# Reworking an antibody against a Nif11 domain, side chain by side chain

A methionine on one of the target's helices lies at the heart of this site, with aromatic rings from the antibody gathered around it. The target is a Nif11 domain-containing protein from Lentisphaerota, possibly just one domain of it, and the binder is an antibody Fv. Every structure and effect on binding described here is computed rather than measured.

Target sequence: MSAEIARAFCVRMMTDEDFRAALAGVRETAEIDKIMADEKYSFTKDDLNKVVGEVVGHKLEEGELEKLVCGFYEEQMASGNPDACKVVVEWIRNLK

Starting design: VH: EVQLQESGAELMKPGASVKISCKATGYTYRFYAVEWIKQRPGHSLEWIGEIYPYFDTTYYNEKVKGKVTFTADASSNTAYMQLSSLTSEDSAVYYCARTFQVIDYWGQGTTLTVSS VL: DIELTQSPATLSVTPGDSVSLSCRASQSIKNRLHWYQQKSHESPRLLIKYASKLASGIPSRFSGSGSGTDFTLSINSVETEDFGVYFCQQKHNGLITFGGGTKLDIK

HC and LC mark the antibody's heavy and light chains, each numbered sequentially. The HC loops cover a largely hydrophobic patch around target Met14 and Val55, while the LC faces acidic target residues Glu17, Asp18 and Glu75. Each round modifies the best design so far, called the parent sequence.

## Round 1: HC Gln101 to Met, LC Ala55 to Glu

HC Gln101, in CDR-H3, rests against target Arg20 and Phe72 and hydrogen-bonds to the Phe72 backbone. LC Ala55, in CDR-L2, makes no consistent contact. The variant is predicted to bind far less avidly than the parent sequence.

It cannot be placed reliably on the target. Methionine's inability to replace that hydrogen bond may matter, but either change could be responsible.

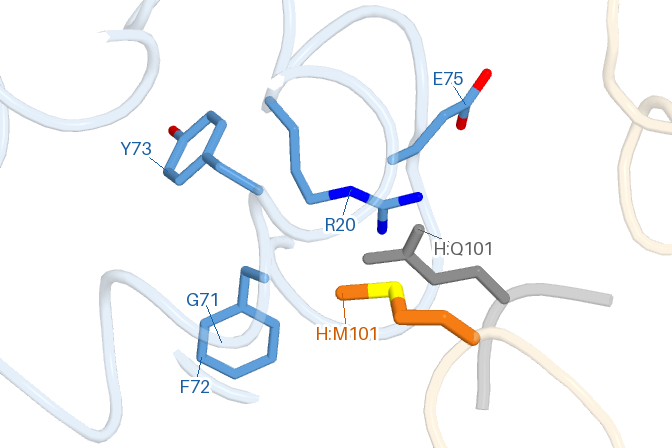
HC Gln101 to Met near target Arg20 and Phe72, with the old side chain gray, the new one orange and target residues blue. Throughout, dashed lines are the polar contacts of just the one model drawn; a bond that most other predictions lack is treated as absent in the text.

## Round 2: HC Tyr54 to Met, LC Lys30 to Leu

HC Tyr54, in CDR-H2, grazes target Val55, and LC Lys30, in CDR-L1, forms a salt bridge with target Asp18. The computed outcome is strongly negative for binding.

No dependable binding geometry emerges. Losing the salt bridge is a plausible cause, though it cannot be separated from losing the ring.

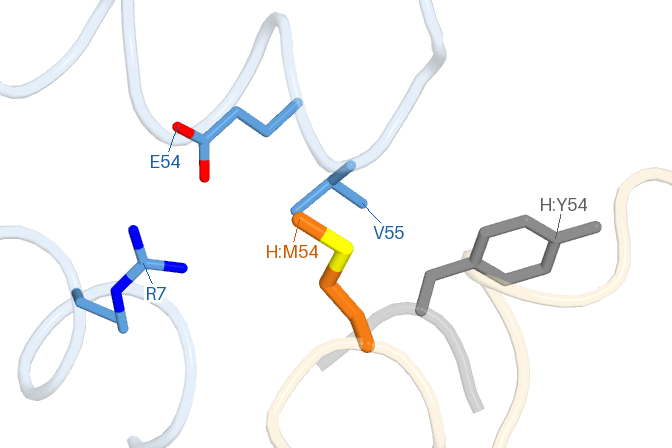
HC Tyr54 to Met beside target Arg7, Glu54 and Val55.

## Round 3: HC Tyr52 to Val

HC Tyr52, in CDR-H2, lies against target Met14 and Thr15. With valine here, the predicted verdict is severe impairment.

The model no longer settles on a complex. Valine is hydrophobic but probably too short to cover the same surface.

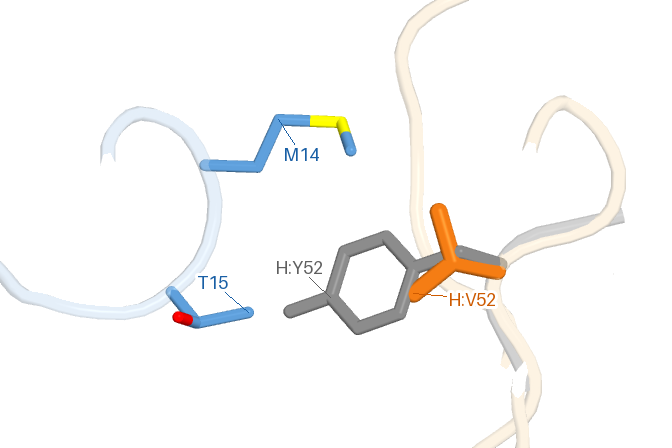
HC Tyr52 to Val, overlaid on the parent's pose, with target Met14 and Thr15.

## Round 4: HC Arg30 to Tyr

HC Arg30, in CDR-H1, leans on target Val55 and Val56 and hydrogen-bonds to the Val55 backbone. Tyrosine raises the predicted affinity, and this variant becomes the parent sequence.

The ring keeps both valines but gives up the hydrogen bond, and neighboring HC Phe31 leaves target Val56. An uncharged side chain may simply suit this greasy spot better.

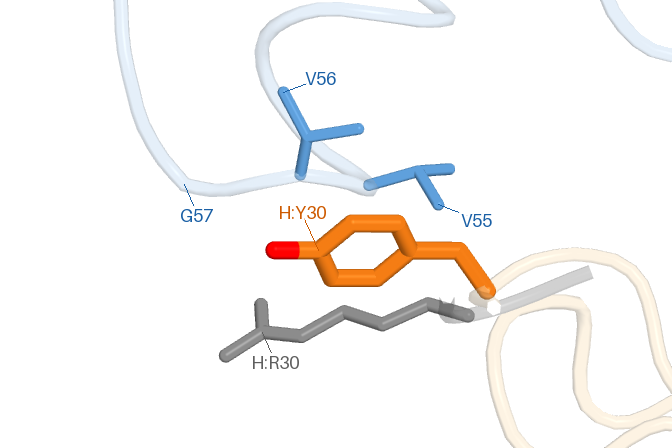
HC Arg30 to Tyr against target Val55 and Val56.

## Round 5: LC Lys53 to Thr

LC Lys53, in CDR-L2, only brushes target Ser79. The threonine variant is expected to bind about as well as the parent sequence, which stays in place.

Threonine makes no lasting contact, suggesting that the lysine contributes little here.

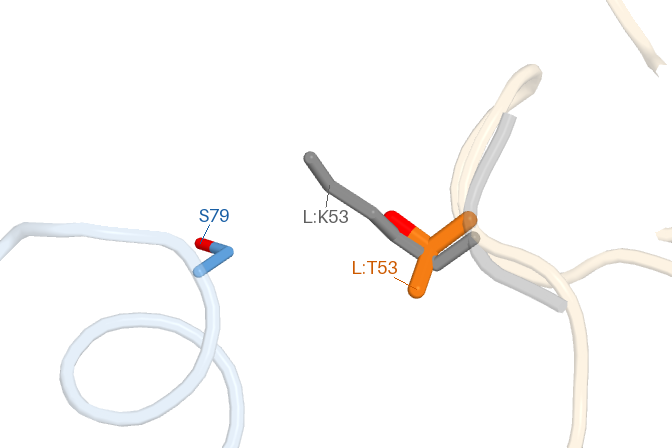
LC Lys53 to Thr near target Ser79.

## Round 6: HC Tyr30 to Leu

HC Tyr30 sits against target Val55 and Val56. For leucine, the computed result is negative for binding.

Leucine touches the same valines, so the contacts do not explain the drop. Hydrophobicity alone appears insufficient.

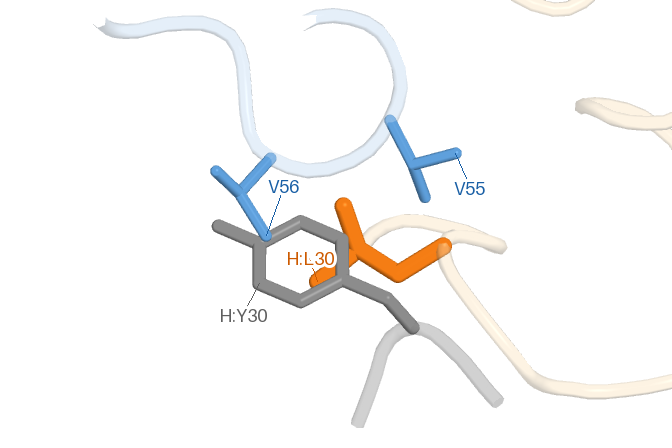
HC Tyr30 to Leu beside target Val55 and Val56.

## Round 7: LC Arg32 to Ile

LC Arg32, in CDR-L1, nestles against target Glu17 and Asp18 and forms salt bridges with both. If isoleucine is introduced, binding is predicted to suffer badly.

The antibody's position becomes uncertain. A short hydrocarbon side chain presumably leaves those carboxylates without their polar partner.

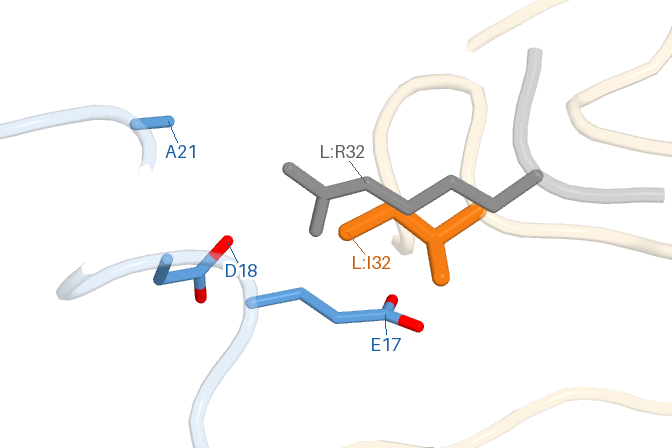
LC Arg32 to Ile facing target Glu17, Asp18 and Ala21.

## Round 8: HC Tyr52 to Asp

HC Tyr52 covers target Met14 and Thr15. Aspartate sharply lowers the modelled affinity.

No trustworthy complex results. As with valine, the ring's broad surface is gone, and a charge beside methionine is unlikely to help.

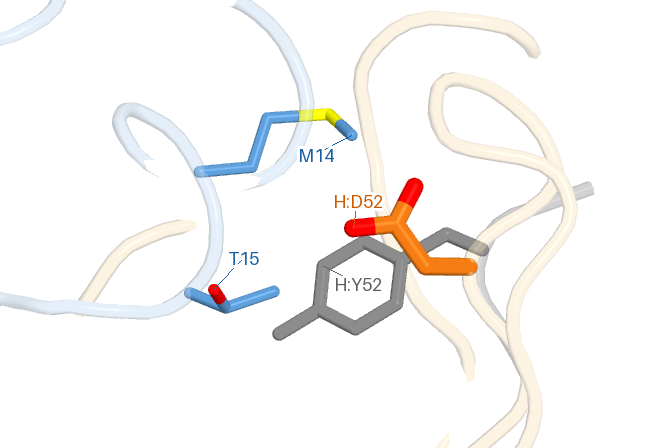
HC Tyr52 to Asp, superimposed on the parent's pose, with target Met14 and Thr15.

## Round 9: HC Tyr54 to Ser, LC Arg32 to Tyr

HC Tyr54 contacts target Val55, while LC Arg32 pairs with target Glu17 and Asp18. This variant is predicted to bind less avidly than the parent sequence.

The serine still touches Val55. The new LC tyrosine lies against Glu17 and hydrogen-bonds to Asp18, but the salt bridges disappear. That polar contact may explain why it fares better than isoleucine, although the effects of these paired changes remain entangled.

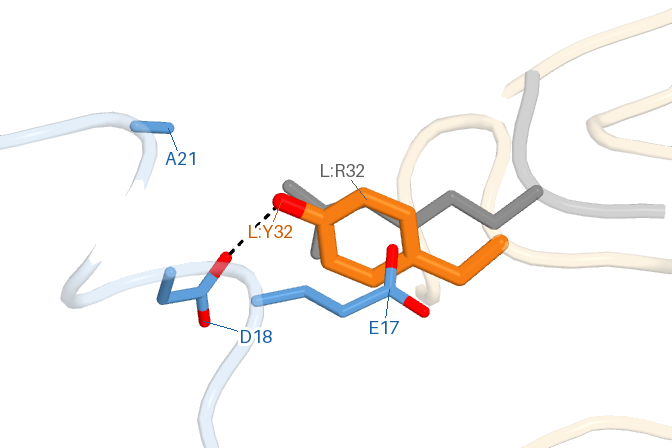
LC Arg32 to Tyr with target Glu17, Asp18 and Ala21.

## Round 10: HC Tyr30 to Met

HC Tyr30 spans target Val55 and Val56. With methionine, computed binding is flat, so the parent sequence keeps tyrosine.

Methionine touches only Val56, and HC Phe31 loses target Phe72. A ring is apparently optional here, and a long, flexible chain may fit more easily than branched leucine.

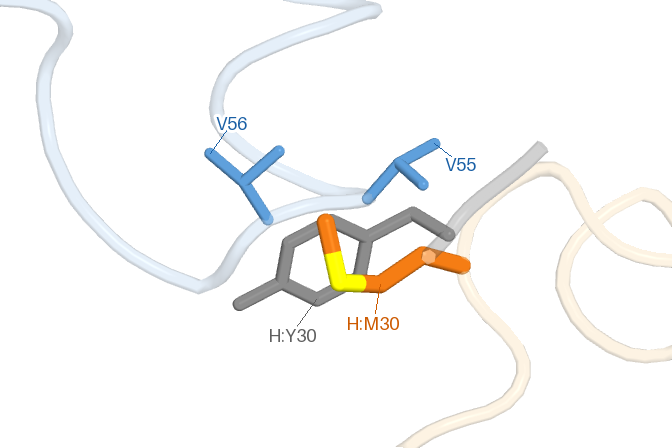
HC Tyr30 to Met next to target Val55 and Val56.

## Round 11: HC Tyr29 to Leu

HC Tyr29, in CDR-H1, hydrogen-bonds to the backbone of target Leu68. The predicted verdict on leucine is major impairment.

The model cannot place this variant with any certainty. Leucine lacks the hydroxyl for that bond, and the ring may also help shape the loop.

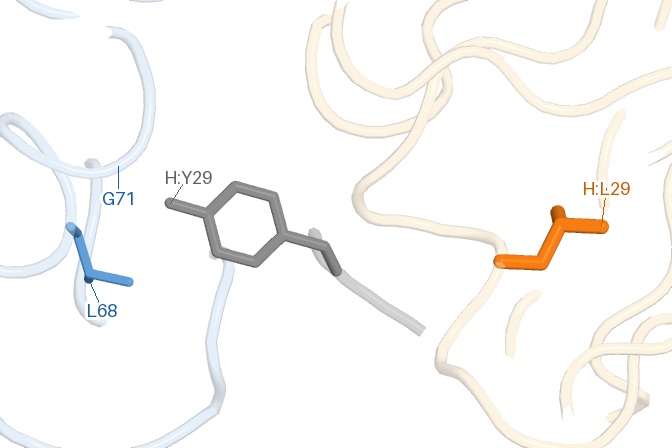
HC Tyr29 to Leu, laid over the parent's pose, near target Leu68 and Gly71.

## Round 12: LC Gly94 to Asn

LC Gly94, in CDR-L3, has no regular contact with the target. Asparagine increases the predicted affinity and joins the parent sequence.

It just reaches target Thr15, which hardly explains the gain. Replacing a flexible glycine might steady the loop.

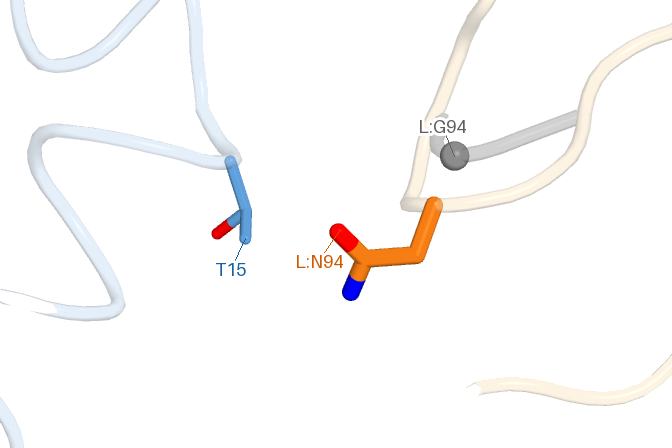
LC Gly94 to Asn near target Thr15.

## Round 13: HC Tyr52 to Asn

HC Tyr52 presses on target Met14 and Thr15. The asparagine variant is expected to bind much less avidly than the parent sequence.

Asparagine only skims Met14, and the antibody shifts. HC Tyr30 loses target Val55, HC Phe31 loses target Leu68, and HC Gln101 loses its hydrogen bond to target Phe72. The tyrosine seems to hold the wider interface in register.

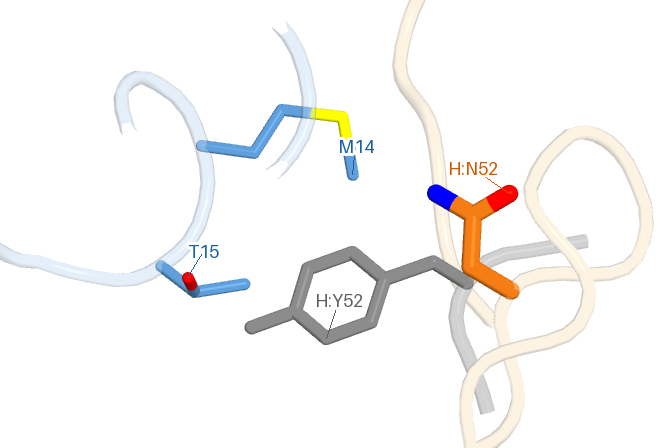
HC Tyr52 to Asn beside target Met14 and Thr15.

## Round 14: HC Tyr30 to Met, LC Lys53 to Arg

HC Tyr30 rests on target Val55 and Val56, and in the current parent LC Lys53 hydrogen-bonds to target Ser79. The computed outcome is positive for binding, and both changes are carried forward.

The methionine contacts Val56, while the arginine forms a salt bridge with target Glu75 and lies along target Ala78 and Ser79. HC Phe31 trades target Leu68 for Val52 and Val55, and a backbone hydrogen bond to target Arg7 passes from HC Phe55 to HC Tyr54. Methionine alone was neutral in round 10, which points to arginine's reach toward Glu75, though that comparison used an earlier parent.

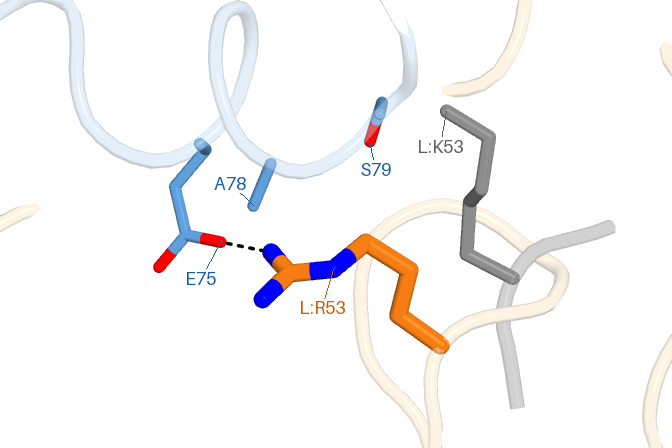
LC Lys53 to Arg with target Glu75, Ala78 and Ser79.

## Round 15: HC Phe31 to Ile

HC Phe31, in CDR-H1, sits among target Met14, Val52, Val55 and Phe72. If isoleucine takes its place, the prediction is a steep loss of binding.

Isoleucine keeps only a glancing contact with Met14. HC Met30 picks up target Val55 and HC Tyr54 picks up target Glu54, but the hydrogen bond to target Arg7 goes, as does LC Arg53's contact with target Ser79. The smaller side chain probably cannot fill this hydrophobic pocket.

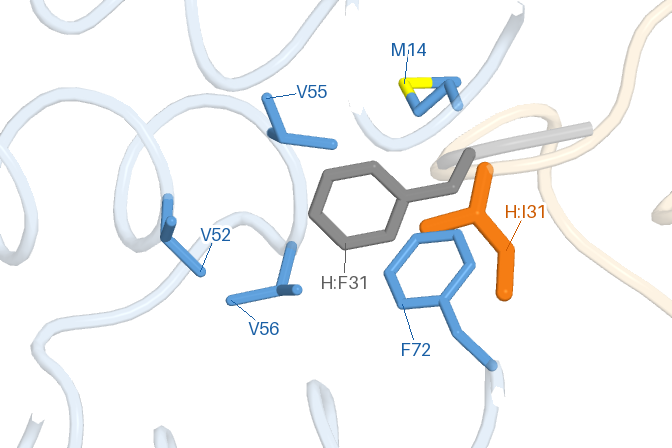
HC Phe31 to Ile among target Met14, Val52, Val55, Val56 and Phe72.

## Round 16: HC Phe31 to Tyr, HC Phe55 to Trp

HC Phe31 occupies that same pocket, while HC Phe55, in CDR-H2, contacts target Arg7, Cys10, Val11, Met14 and Val55. Together the changes lower the modelled affinity.

Tryptophan keeps those partners and adds target Val51, but tyrosine abandons the pocket for target Leu68. HC Met30 gains target Val55, HC Thr57 gains target Val11, and LC Tyr50 no longer lies against target Glu17. The pocket may reject a hydroxyl, or the tryptophan may crowd it.

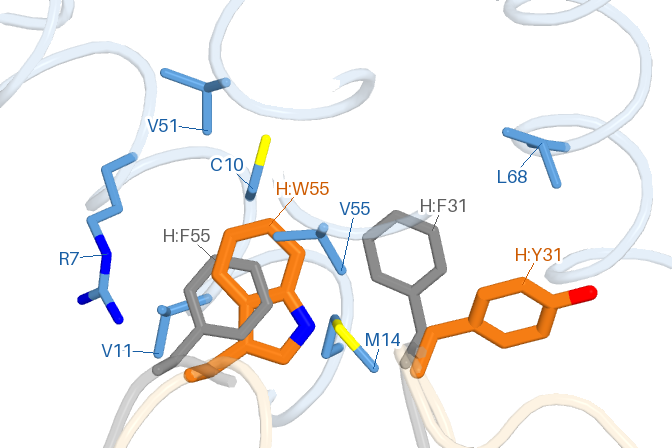
HC Phe31 to Tyr and HC Phe55 to Trp around target Val11, Met14, Val51, Val55 and Leu68.

## Round 17: HC Tyr54 to Trp

HC Tyr54 touches target Val55 and makes a backbone hydrogen bond with target Arg7. The tryptophan variant is predicted to bind less avidly than the parent sequence.

Both interactions survive, while HC Phe31 loses target Phe72. The larger ring may disturb nearby packing, but the contacts offer little explanation.

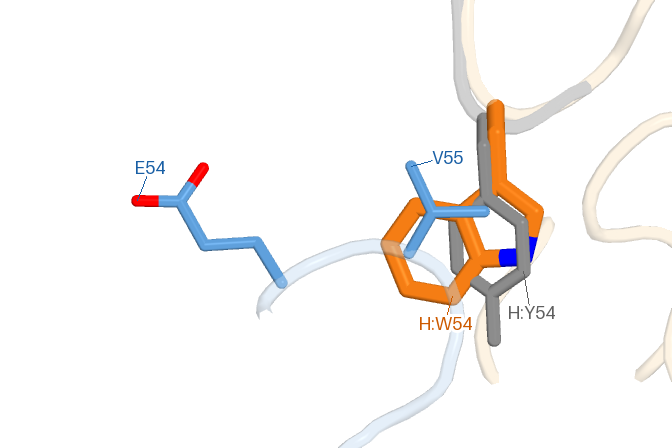
HC Tyr54 to Trp near target Glu54 and Val55.

## Round 18: HC Tyr52 to His

HC Tyr52 lies across target Met14 and Thr15. The computed effect of histidine is strongly negative for binding.

Histidine retains both neighbors, and HC Met30 gains target Val55. However, packing is lost between HC Phe31 and target Phe72, LC Tyr50 and target Glu17, and LC Arg53 and target Ser79. Like the other replacements here, this smaller ring may lack the bulk to seat the antibody.

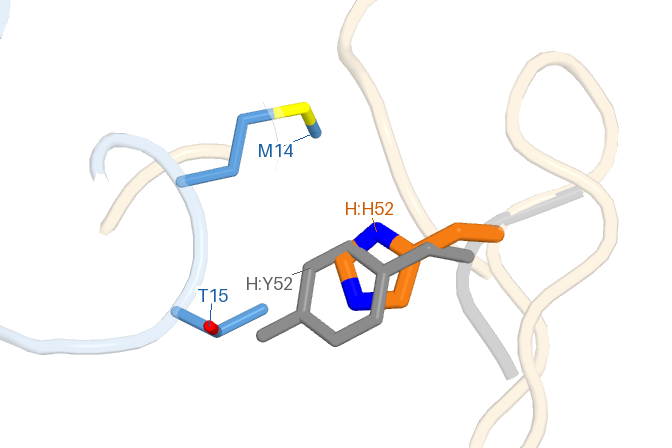
HC Tyr52 to His against target Met14 and Thr15.

## The resulting design

The best design comes from round 14 and carries HC Arg30 to Met, LC Lys53 to Arg and LC Gly94 to Asn. It is predicted to bind far better than the starting design, with a confidently modelled interface.

Final design: VH: EVQLQESGAELMKPGASVKISCKATGYTYMFYAVEWIKQRPGHSLEWIGEIYPYFDTTYYNEKVKGKVTFTADASSNTAYMQLSSLTSEDSAVYYCARTFQVIDYWGQGTTLTVSS VL: DIELTQSPATLSVTPGDSVSLSCRASQSIKNRLHWYQQKSHESPRLLIKYASRLASGIPSRFSGSGSGTDFTLSINSVETEDFGVYFCQQKHNNLITFGGGTKLDIK

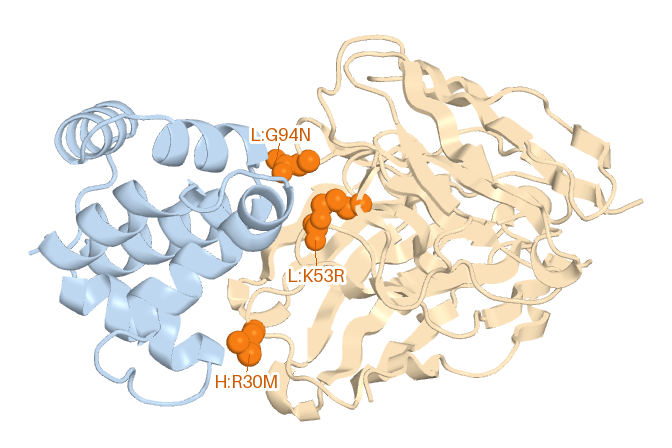
The whole final complex, with the target pale blue, the binder pale orange and side chains that differ from the start as orange spheres.

## What this target wants

Around target Met14, the predictions favor aromatic rings of particular sizes: HC Tyr52 across Met14 and Thr15, HC Phe31 in the hydrophobic pocket, and HC Tyr54 against Val55. Avoid smaller residues at HC 31 and 52, and tryptophan at HC 54. HC Phe55 is also worth keeping, though it was never changed alone. Beside target Val56, HC 30 is predicted to do better with methionine or tyrosine than with arginine or leucine.

On the acidic side, the predictions favor long, positively charged side chains: LC Arg32 for target Glu17 and Asp18, and probably LC Arg53 for target Glu75 and LC Lys30 for Asp18. Avoid swapping these salt bridges for hydrocarbon.

Finally, the models favor asparagine over glycine at LC 94, keeping HC Tyr29, and, less certainly, preserving HC Gln101 with its hydrogen bond to the target backbone.